Side-chain replacements in a minibinder directed at RNA polymerase sigma-70

The target was RNA polymerase subunit sigma-70 from Bacillaceae.

Target sequence: MFTERDVKKAIKGNKKAFAMIMEAEKAKIYRLAYLYVKNENDAVEIVQETVYKAFVSIHTLKNPSYLYAWLKKIAINSALDFIARQKKVTPIHAEIIEAMEAKEVAVESRLDLFHAIDQLDEKYKTIIILKYYEDLPNRDIAEILECPEGTVKSSLHRALHVLRKILREDCVNE

Starting binder sequence: MTKEEKLEKLIDESVDRRFEFDKELFKKFPDFFKSEERLEKFIKEHEKLLRRMKRRLKKELLK

In silico complex, binder last:
Amino acid sequence: MFTERDVKKAIKGNKKAFAMIMEAEKAKIYRLAYLYVKNENDAVEIVQETVYKAFVSIHTLKNPSYLYAWLKKIAINSALDFIARQKKVTPIHAEIIEAMEAKEVAVESRLDLFHAIDQLDEKYKTIIILKYYEDLPNRDIAEILECPEGTVKSSLHRALHVLRKILREDCVNE
Amino acid sequence: MTKEEKLEKLIDESVDRRFEFDKELFKKFPDFFKSEERLEKFIKEHEKLLRRMKRRLKKELLK
């Protein structure tokens, strides 16, 4: 519960206004993080990194009405950075994590929609999440991904095509 | 079942399982939500978003 005036205050360095905004938005960031990671500690770390990055960069937000899209951009980048760090730290660590995740999938014994989404390249996965979970127009997605709107449209079609192929091949083979 | 019916069932079941998993996971972080009322509102909103995603993705994937 904050106003455009509160956003303007936060842009100018008011820490109380910034904290109020982040408190109001933390839940949305947390939900988004869970689409990228599957445990509380990783999701909380993504939220914390997002809040920190927002704190150091909110002074660059030129139009207060773009706060939500701007914050989502930071959250998406924080999640992607977190995933990239997890895979680059140690190859053996990455193998252990993948084995644990594979065991969890094997317990379900079936292809899952979210498992299929996880097989997409991270850009395609992000576009699906922003379009269908966050319900953003292509223009807003283009701003977040820093690409032309036409690229978002074509990437969305490609992502849906790949997803459809993965899911339909599994249904056929059963 | 047709291929389309199998795909629809897969999507429905996936979303239901994901929501149940997420709900139980969210309940383990009470400090983040600060109150049971805020946690309940958060869970309801997450369910709403997942159901919308389900509906919209089914439309696209069944084409």

All structures and outcomes below were computed, not measured, and remain unverified predictions.

Design 1. Glu60Ile replaced a glutamate in the binder's second helix that lay against target Tyr132 and Leu160 and hydrogen-bonded through its backbone to Arg164. The design scored below the starting binder, which remained the incumbent. Isoleucine kept the Leu160 contact and the backbone bond but lost Tyr132, suggesting that glutamate's longer reach or polar tip suited the tyrosine better.

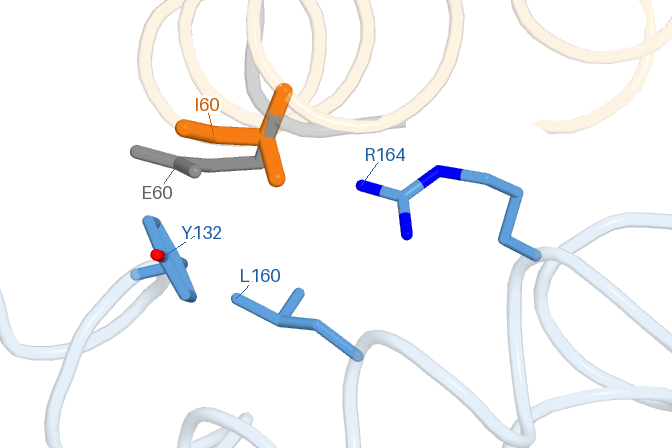
Glu60Ile beside target Tyr132, Leu160 and Arg164, with the old side chain gray, the new one orange and target residues blue. Each close-up shows one of several predicted models, with close polar atoms joined by dashes; the text counts only contacts that most of the models share.

Design 2. Leu25Ile and Leu61Pro were made together. Binder Leu25 had rested on target Tyr34, while Leu61 touched Leu163 and Arg164 and made a backbone hydrogen bond to Arg168. The calculation strongly disfavored the pair, and no reliable binding arrangement emerged. Proline lacks an amide hydrogen and may have distorted the end of the second helix, although the replacements were not separated.

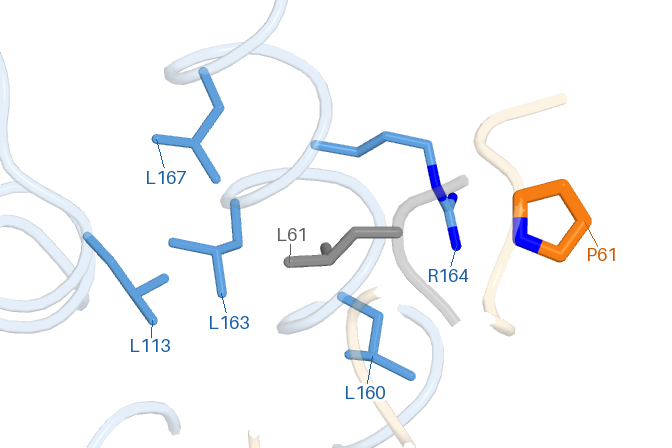
Leu61Pro, superimposed on the incumbent's pose, near target Leu163, Arg164 and Leu167.

Design 3. Lys6Gln and Arg38Phe altered one position in each binder helix. Lys6 had contacted target Cys171, and Arg38 had formed a salt bridge with Glu23. The design scored about level with the incumbent and was not kept. Gln6 retained Cys171 and added a hydrogen bond to the Val172 backbone, while Phe38 gave up the salt bridge and met Ala27. Gains and losses may have cancelled, or both sites may have mattered little.

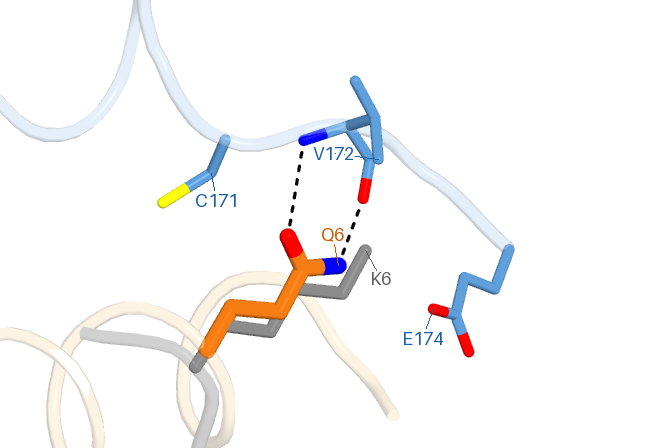
Lys6Gln with target Cys171, Val172 and Glu174.

Design 4. Phe29Tyr changed a residue in the binder's connecting loop that lay against target Glu40, and Lys63Ala shortened the terminal residue, which only grazed Arg164 and Arg168. The prediction was essentially unchanged, and the incumbent stood. Tyr29 still met Glu40 and Ala63 remained marginal, consistent with replacements that left the interface much as it was.

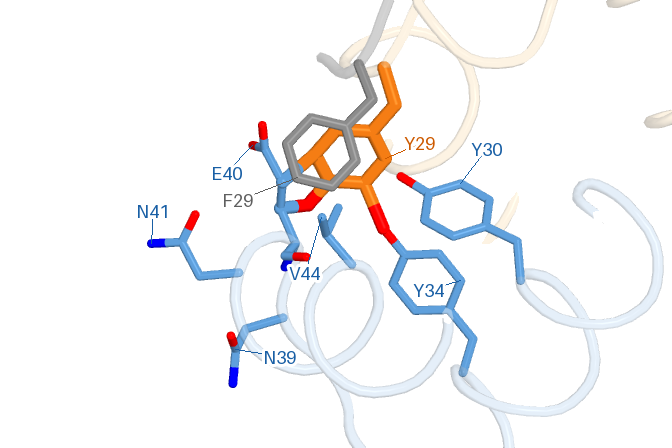
Phe29Tyr among target Tyr30, Tyr34, Glu40 and Val44.

Design 5. Ser14Tyr enlarged a small residue in the binder's first helix that sat against target Leu113 and Phe114 and hydrogen-bonded to the Leu113 backbone. This design came out far behind in the prediction and could not be placed on the target with confidence. Serine probably fitted a close approach between the chains, where a tyrosine ring would lack room and could not reproduce the short hydrogen bond.

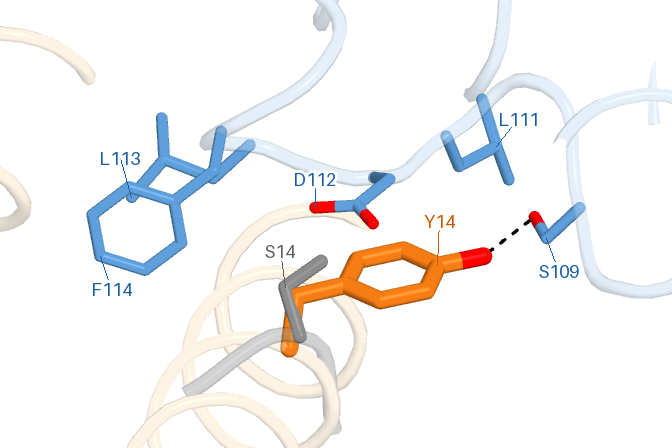
Ser14Tyr next to target Asp112, Leu113 and Phe114.

Design 6. Phe21Trp was combined with Phe32Leu. Binder Phe21 had no persistent target contact, whereas Phe32, in the loop, covered target Lys26, Ala27 and Tyr30. The variant was predicted to bind worse than the incumbent. Trp21 gained no lasting contact, Leu32 no longer reached Ala27, and binder Phe42, Leu49 and Leu50 lost target Tyr30, Arg31 and Phe114, respectively. Looser packing may explain the decline, but it could not be assigned to either replacement.

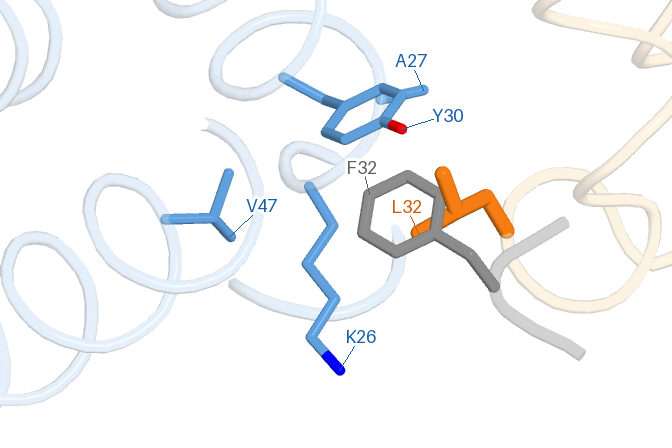
Phe32Leu facing target Lys26, Ala27 and Tyr30.

Design 7. Arg18Ile and Phe26Glu both fell in the first helix. Binder Arg18 had hydrogen-bonded to the backbone of target Tyr34 and leaned on Phe114, and Phe26 had nestled against Tyr30 and Tyr34. The design scored far below the incumbent, with no dependable model of the complex. Isoleucine cannot make the side-chain hydrogen bond, and glutamate would put a charge against aromatic rings, so either change could have been responsible.

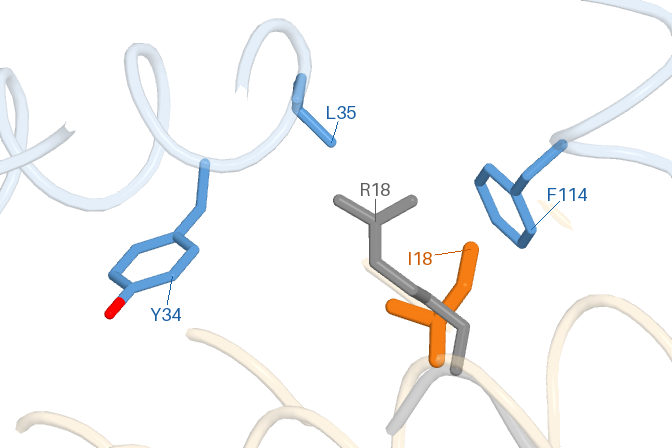
Arg18Ile, overlaid on the incumbent's pose, with target Tyr34, Leu35 and Phe114.

Design 8. Leu7Ile exchanged a binder leucine in contact with target Leu167 for its isomer. The calculation showed no clear preference, and Leu7 was retained. Isoleucine preserved the Leu167 contact and also touched Arg168, so this site appeared to accept either hydrophobic shape.

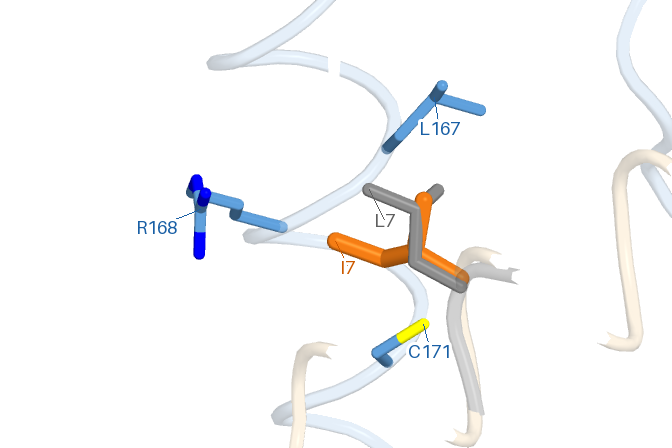
Leu7Ile near target Leu167, Arg168 and Cys171.

Design 9. Leu25Gly removed the first-helix side chain that rested on target Tyr34. The design was strongly favored by the calculation and became the incumbent. Gly25 only brushed Tyr34 and Glu40, while binder Arg18 gained a contact with target Lys38. These modest changes did not explain so large an effect, especially as glycine usually destabilizes helices. One possibility was that leucine had crowded the surface around Tyr34 and its removal let the helix settle.

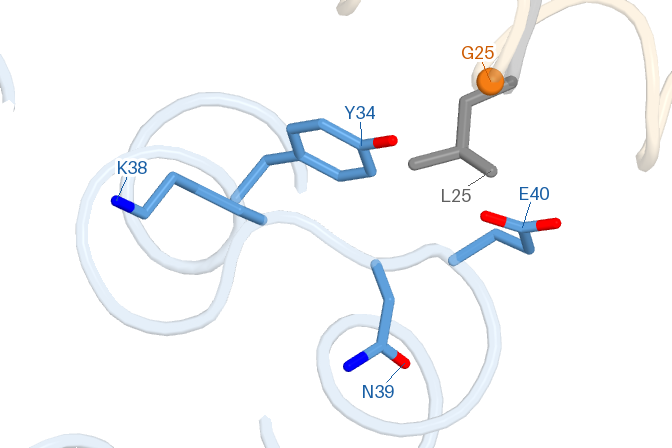
Leu25Gly with target Tyr34, Lys38, Asn39 and Glu40.

Design 10. Leu10Lys and Phe32Leu were introduced into the Gly25 incumbent, where binder Leu10 touched target Asp112 and Cys171 and Phe32 still spanned Lys26, Ala27 and Tyr30. The combination was computed to be unfavorable. Lys10 contacted Leu111 instead and formed no salt bridge with Asp112, while Leu32 kept only Tyr30. Reduced hydrophobic coverage at one or both sites was a plausible cause.

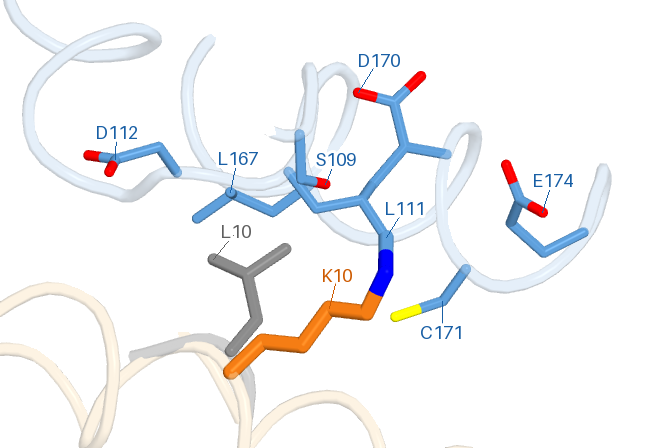
Leu10Lys among target Leu111, Asp112, Leu167 and Cys171.

Design 11. Asp31Gly changed a binder loop residue that had no stable contact with the target. It came out about even in the prediction and was not adopted. Glycine made no lasting contact either, and the loop seemed to tolerate the loss of charge and the added flexibility.

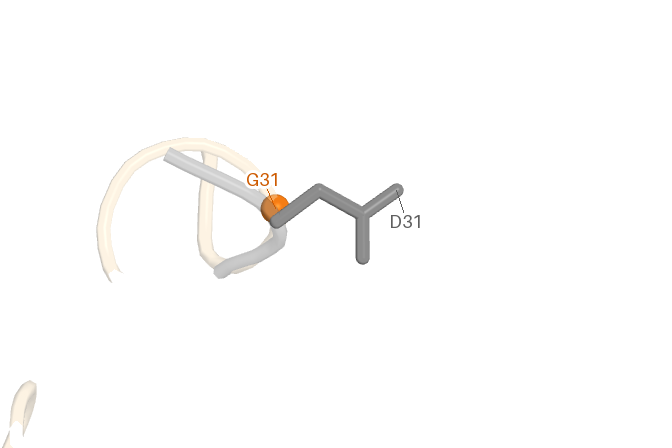
Asp31Gly, with no target residue near enough to be drawn.

Design 12. Leu61Trp placed a larger side chain where the binder's leucine met target Leu163 and Arg164 and bonded through its backbone to Arg168. The variant was predicted to bind worse. Tryptophan additionally reached Leu113, Leu160 and Leu167, but its backbone bond moved to Arg164, and binder Glu60 lost its own bond to that arginine while gaining one to Tyr132. Binder Lys3 also approached the similarly charged Arg168. The bulky ring may have shifted the helix end at a cost that its extra contacts did not repay.

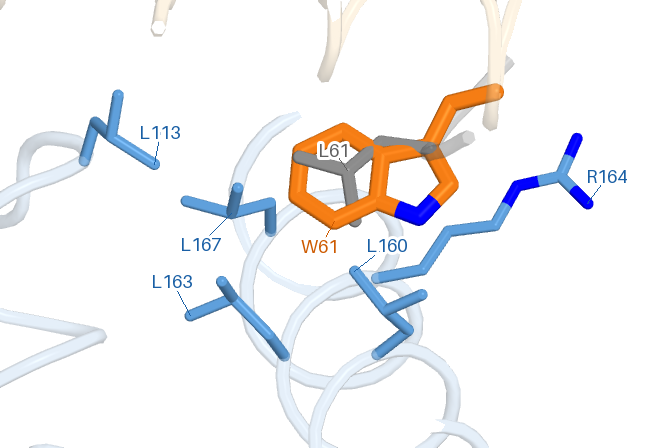
Leu61Trp surrounded by target Leu113, Leu160, Leu163, Arg164 and Leu167.

Design 13. Phe29Ile replaced the binder loop ring that, in this incumbent, lay against target Glu40 and Val44. The design scored neither clearly above nor below the incumbent, and Phe29 stayed. Isoleucine kept Glu40 and traded Val44 for Tyr30, and the backbone of binder Phe32 gained a hydrogen bond to Lys26. Together with design 4, this suggested that the position accepted several largely nonpolar shapes.

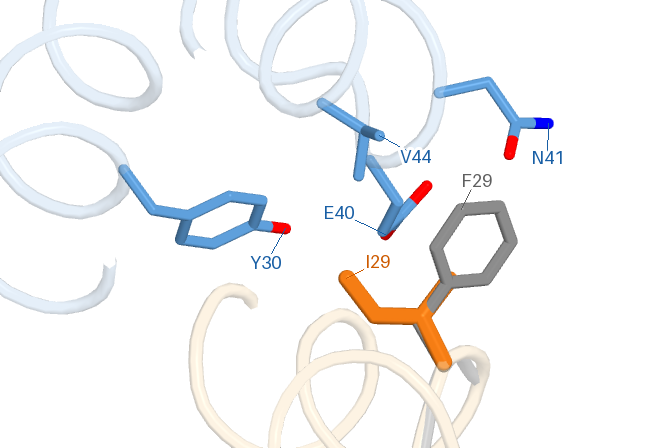
Phe29Ile with target Tyr30, Glu40, Asn41 and Val44.

Design 14. Arg17Leu and Arg18Gln removed neighboring charges from the first helix. Binder Arg17 had paired with target Asp112, and Arg18 had bonded to the Tyr34 backbone while touching Lys38 and Phe114. The calculation disfavored the design. Leu17 made no steady contact and Gln18 retained only Phe114. A new salt bridge between binder Asp22 and target Lys38 apparently did not compensate. As in design 7, replacing Arg18 accompanied a decline, but again it was not changed alone.

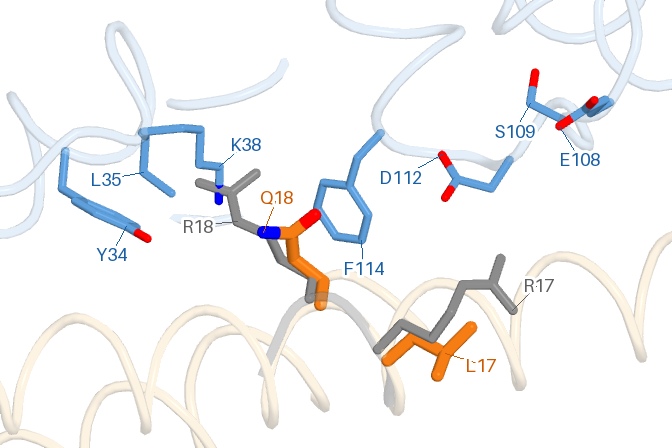
Arg17Leu and Arg18Gln near target Tyr34, Lys38, Asp112 and Phe114.

Design 15. Lys28Arg and Leu49Arg put an arginine in each binder helix. Lys28 had touched target Glu40, and Leu49 had lain against Arg31 and Tyr133. The design came out ahead in the prediction, and both replacements joined Gly25 in the new incumbent. Arg28 formed a salt bridge with Glu40. Arg49 preserved the leucine's contacts and added a salt bridge with Glu134, despite lying near the positive charge of Arg31. Arginine's long stem can pack while its tip reaches a carboxylate, which probably helped, although the share of each replacement was unknown.

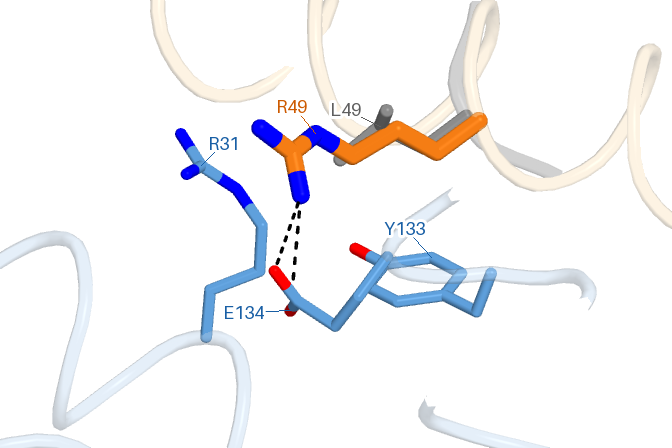
Leu49Arg with target Arg31, Tyr133 and Glu134.

Design 16. Phe21Ile was paired with Arg38Ala. In the current incumbent, binder Phe21 touched target Lys38, and binder Arg38 had no consistent partner. The computed outcome was little different, and neither replacement was carried forward. Neither new side chain held a target contact, while binder Phe32 picked up Val44. Both positions appeared peripheral, in keeping with the tolerated replacement of Arg38 in design 3.

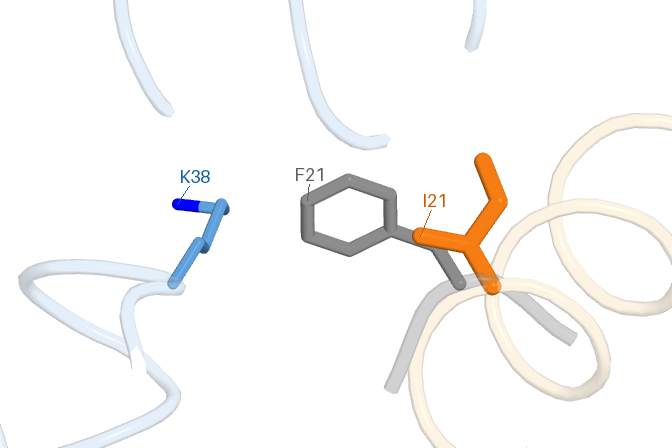
Phe21Ile beside target Lys38.

Design 17. Lys63Asn altered the binder's last residue, whose backbone now hydrogen-bonded to target Arg168. The design scored on a par with the incumbent, which was retained. Asn63 lost that bond and only skimmed Arg164, while binder Glu60 gained a hydrogen bond to Tyr132. As in design 4, the terminal lysine seemed dispensable.

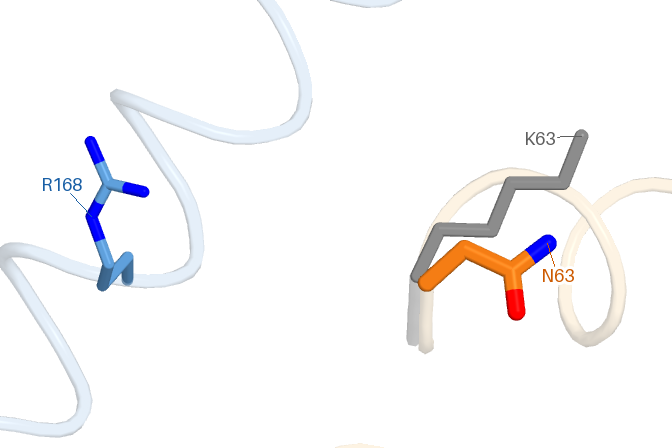
Lys63Asn near target Arg168.

Design 18. Phe32Leu and Lys34Pro both lay in the binder's loop. Phe32 had covered target Lys26, Ala27 and Tyr30, and Lys34 had formed a salt bridge with Glu23 while sitting near the like-charged Lys26. The calculation neither favored nor disfavored the pair, and it was set aside. Leu32 lost Ala27, and Pro34 gave up both the attraction and the repulsion. Leucine at 32 was thus tolerable here, so the declines in designs 6 and 10 may have owed more to the accompanying replacements, unless proline offset a cost.

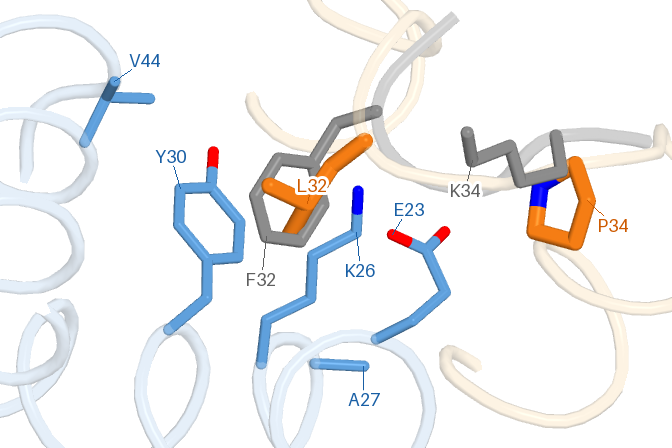
Phe32Leu and Lys34Pro with target Glu23, Lys26, Ala27 and Tyr30.

Design 19. Leu10Tyr and Leu61Gln replaced a leucine in each binder helix. Leu10 had touched target Asp112, and Leu61 had kept its contacts with Leu163, Arg164 and Arg168. The variant was predicted to bind far worse, and its position on the target was left uncertain. Tyrosine may have been too bulky, or glutamine too polar for the leucine-rich surface around target Leu163; their effects could not be distinguished.

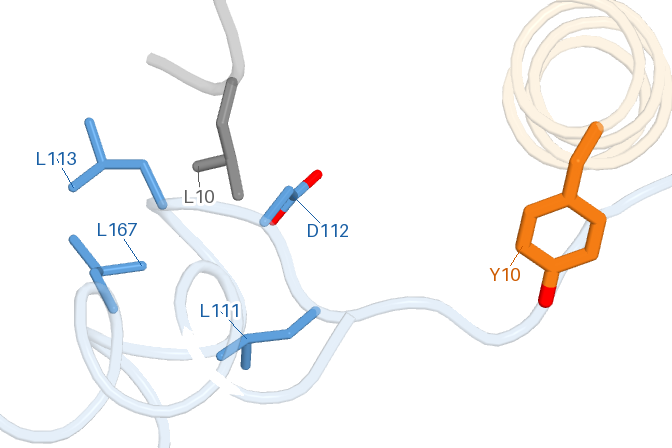
Leu10Tyr, placed on the incumbent's pose, near target Leu111, Asp112, Leu113 and Leu167.

Design 15 was the best overall. Carrying Leu25Gly, Lys28Arg and Leu49Arg, it scored far above the starting binder and had a confidently modelled interface.

Final binder sequence: MTKEEKLEKLIDESVDRRFEFDKEGFKRFPDFFKSEERLEKFIKEHEKRLRRMKRRLKKELLK

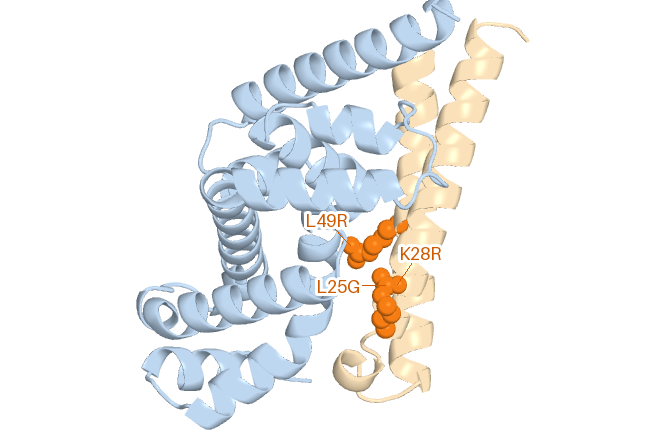
The final complex, with the target pale blue, the binder pale orange and side chains that differ from the start shown as orange spheres.

The predictions favored a binder that covered the target's aromatic and aliphatic surfaces with well-fitted nonpolar side chains. Binder Phe26, Phe32, Phe33 and Phe42 gathered around target Tyr30. Binder Val15, Leu50, Met53 and Leu57 covered the region of Leu113, Phe114, Tyr132 and Tyr133, while Leu7 and Leu61 met Leu167 and Leu163. Much of this core was never varied, so its importance was inferred from contacts. Small residues were preferred at two positions: serine at 14, bonding to the target Leu113 backbone, and glycine at 25, beside Tyr34.

Around this core, the calculations favored long polar side chains. Binder Arg17 paired with target Asp112, Arg18 with the Tyr34 backbone, Arg28 with Glu40 and Arg49 with Glu134, although each was tested only alongside another change. The untested Arg52 and Arg56 paired with Asp135, and glutamate was preferred to isoleucine at binder position 60, against Tyr132.

The predictions argued against a large ring at binder position 14 or 61, and every design that replaced Leu10, Arg18 or Leu61 fell behind. Positions 7, 29, 31, 38 and 63 tolerated the replacements tried. Additional contacts alone did not ensure better predicted binding, and the largest computed gain came from removing a side chain.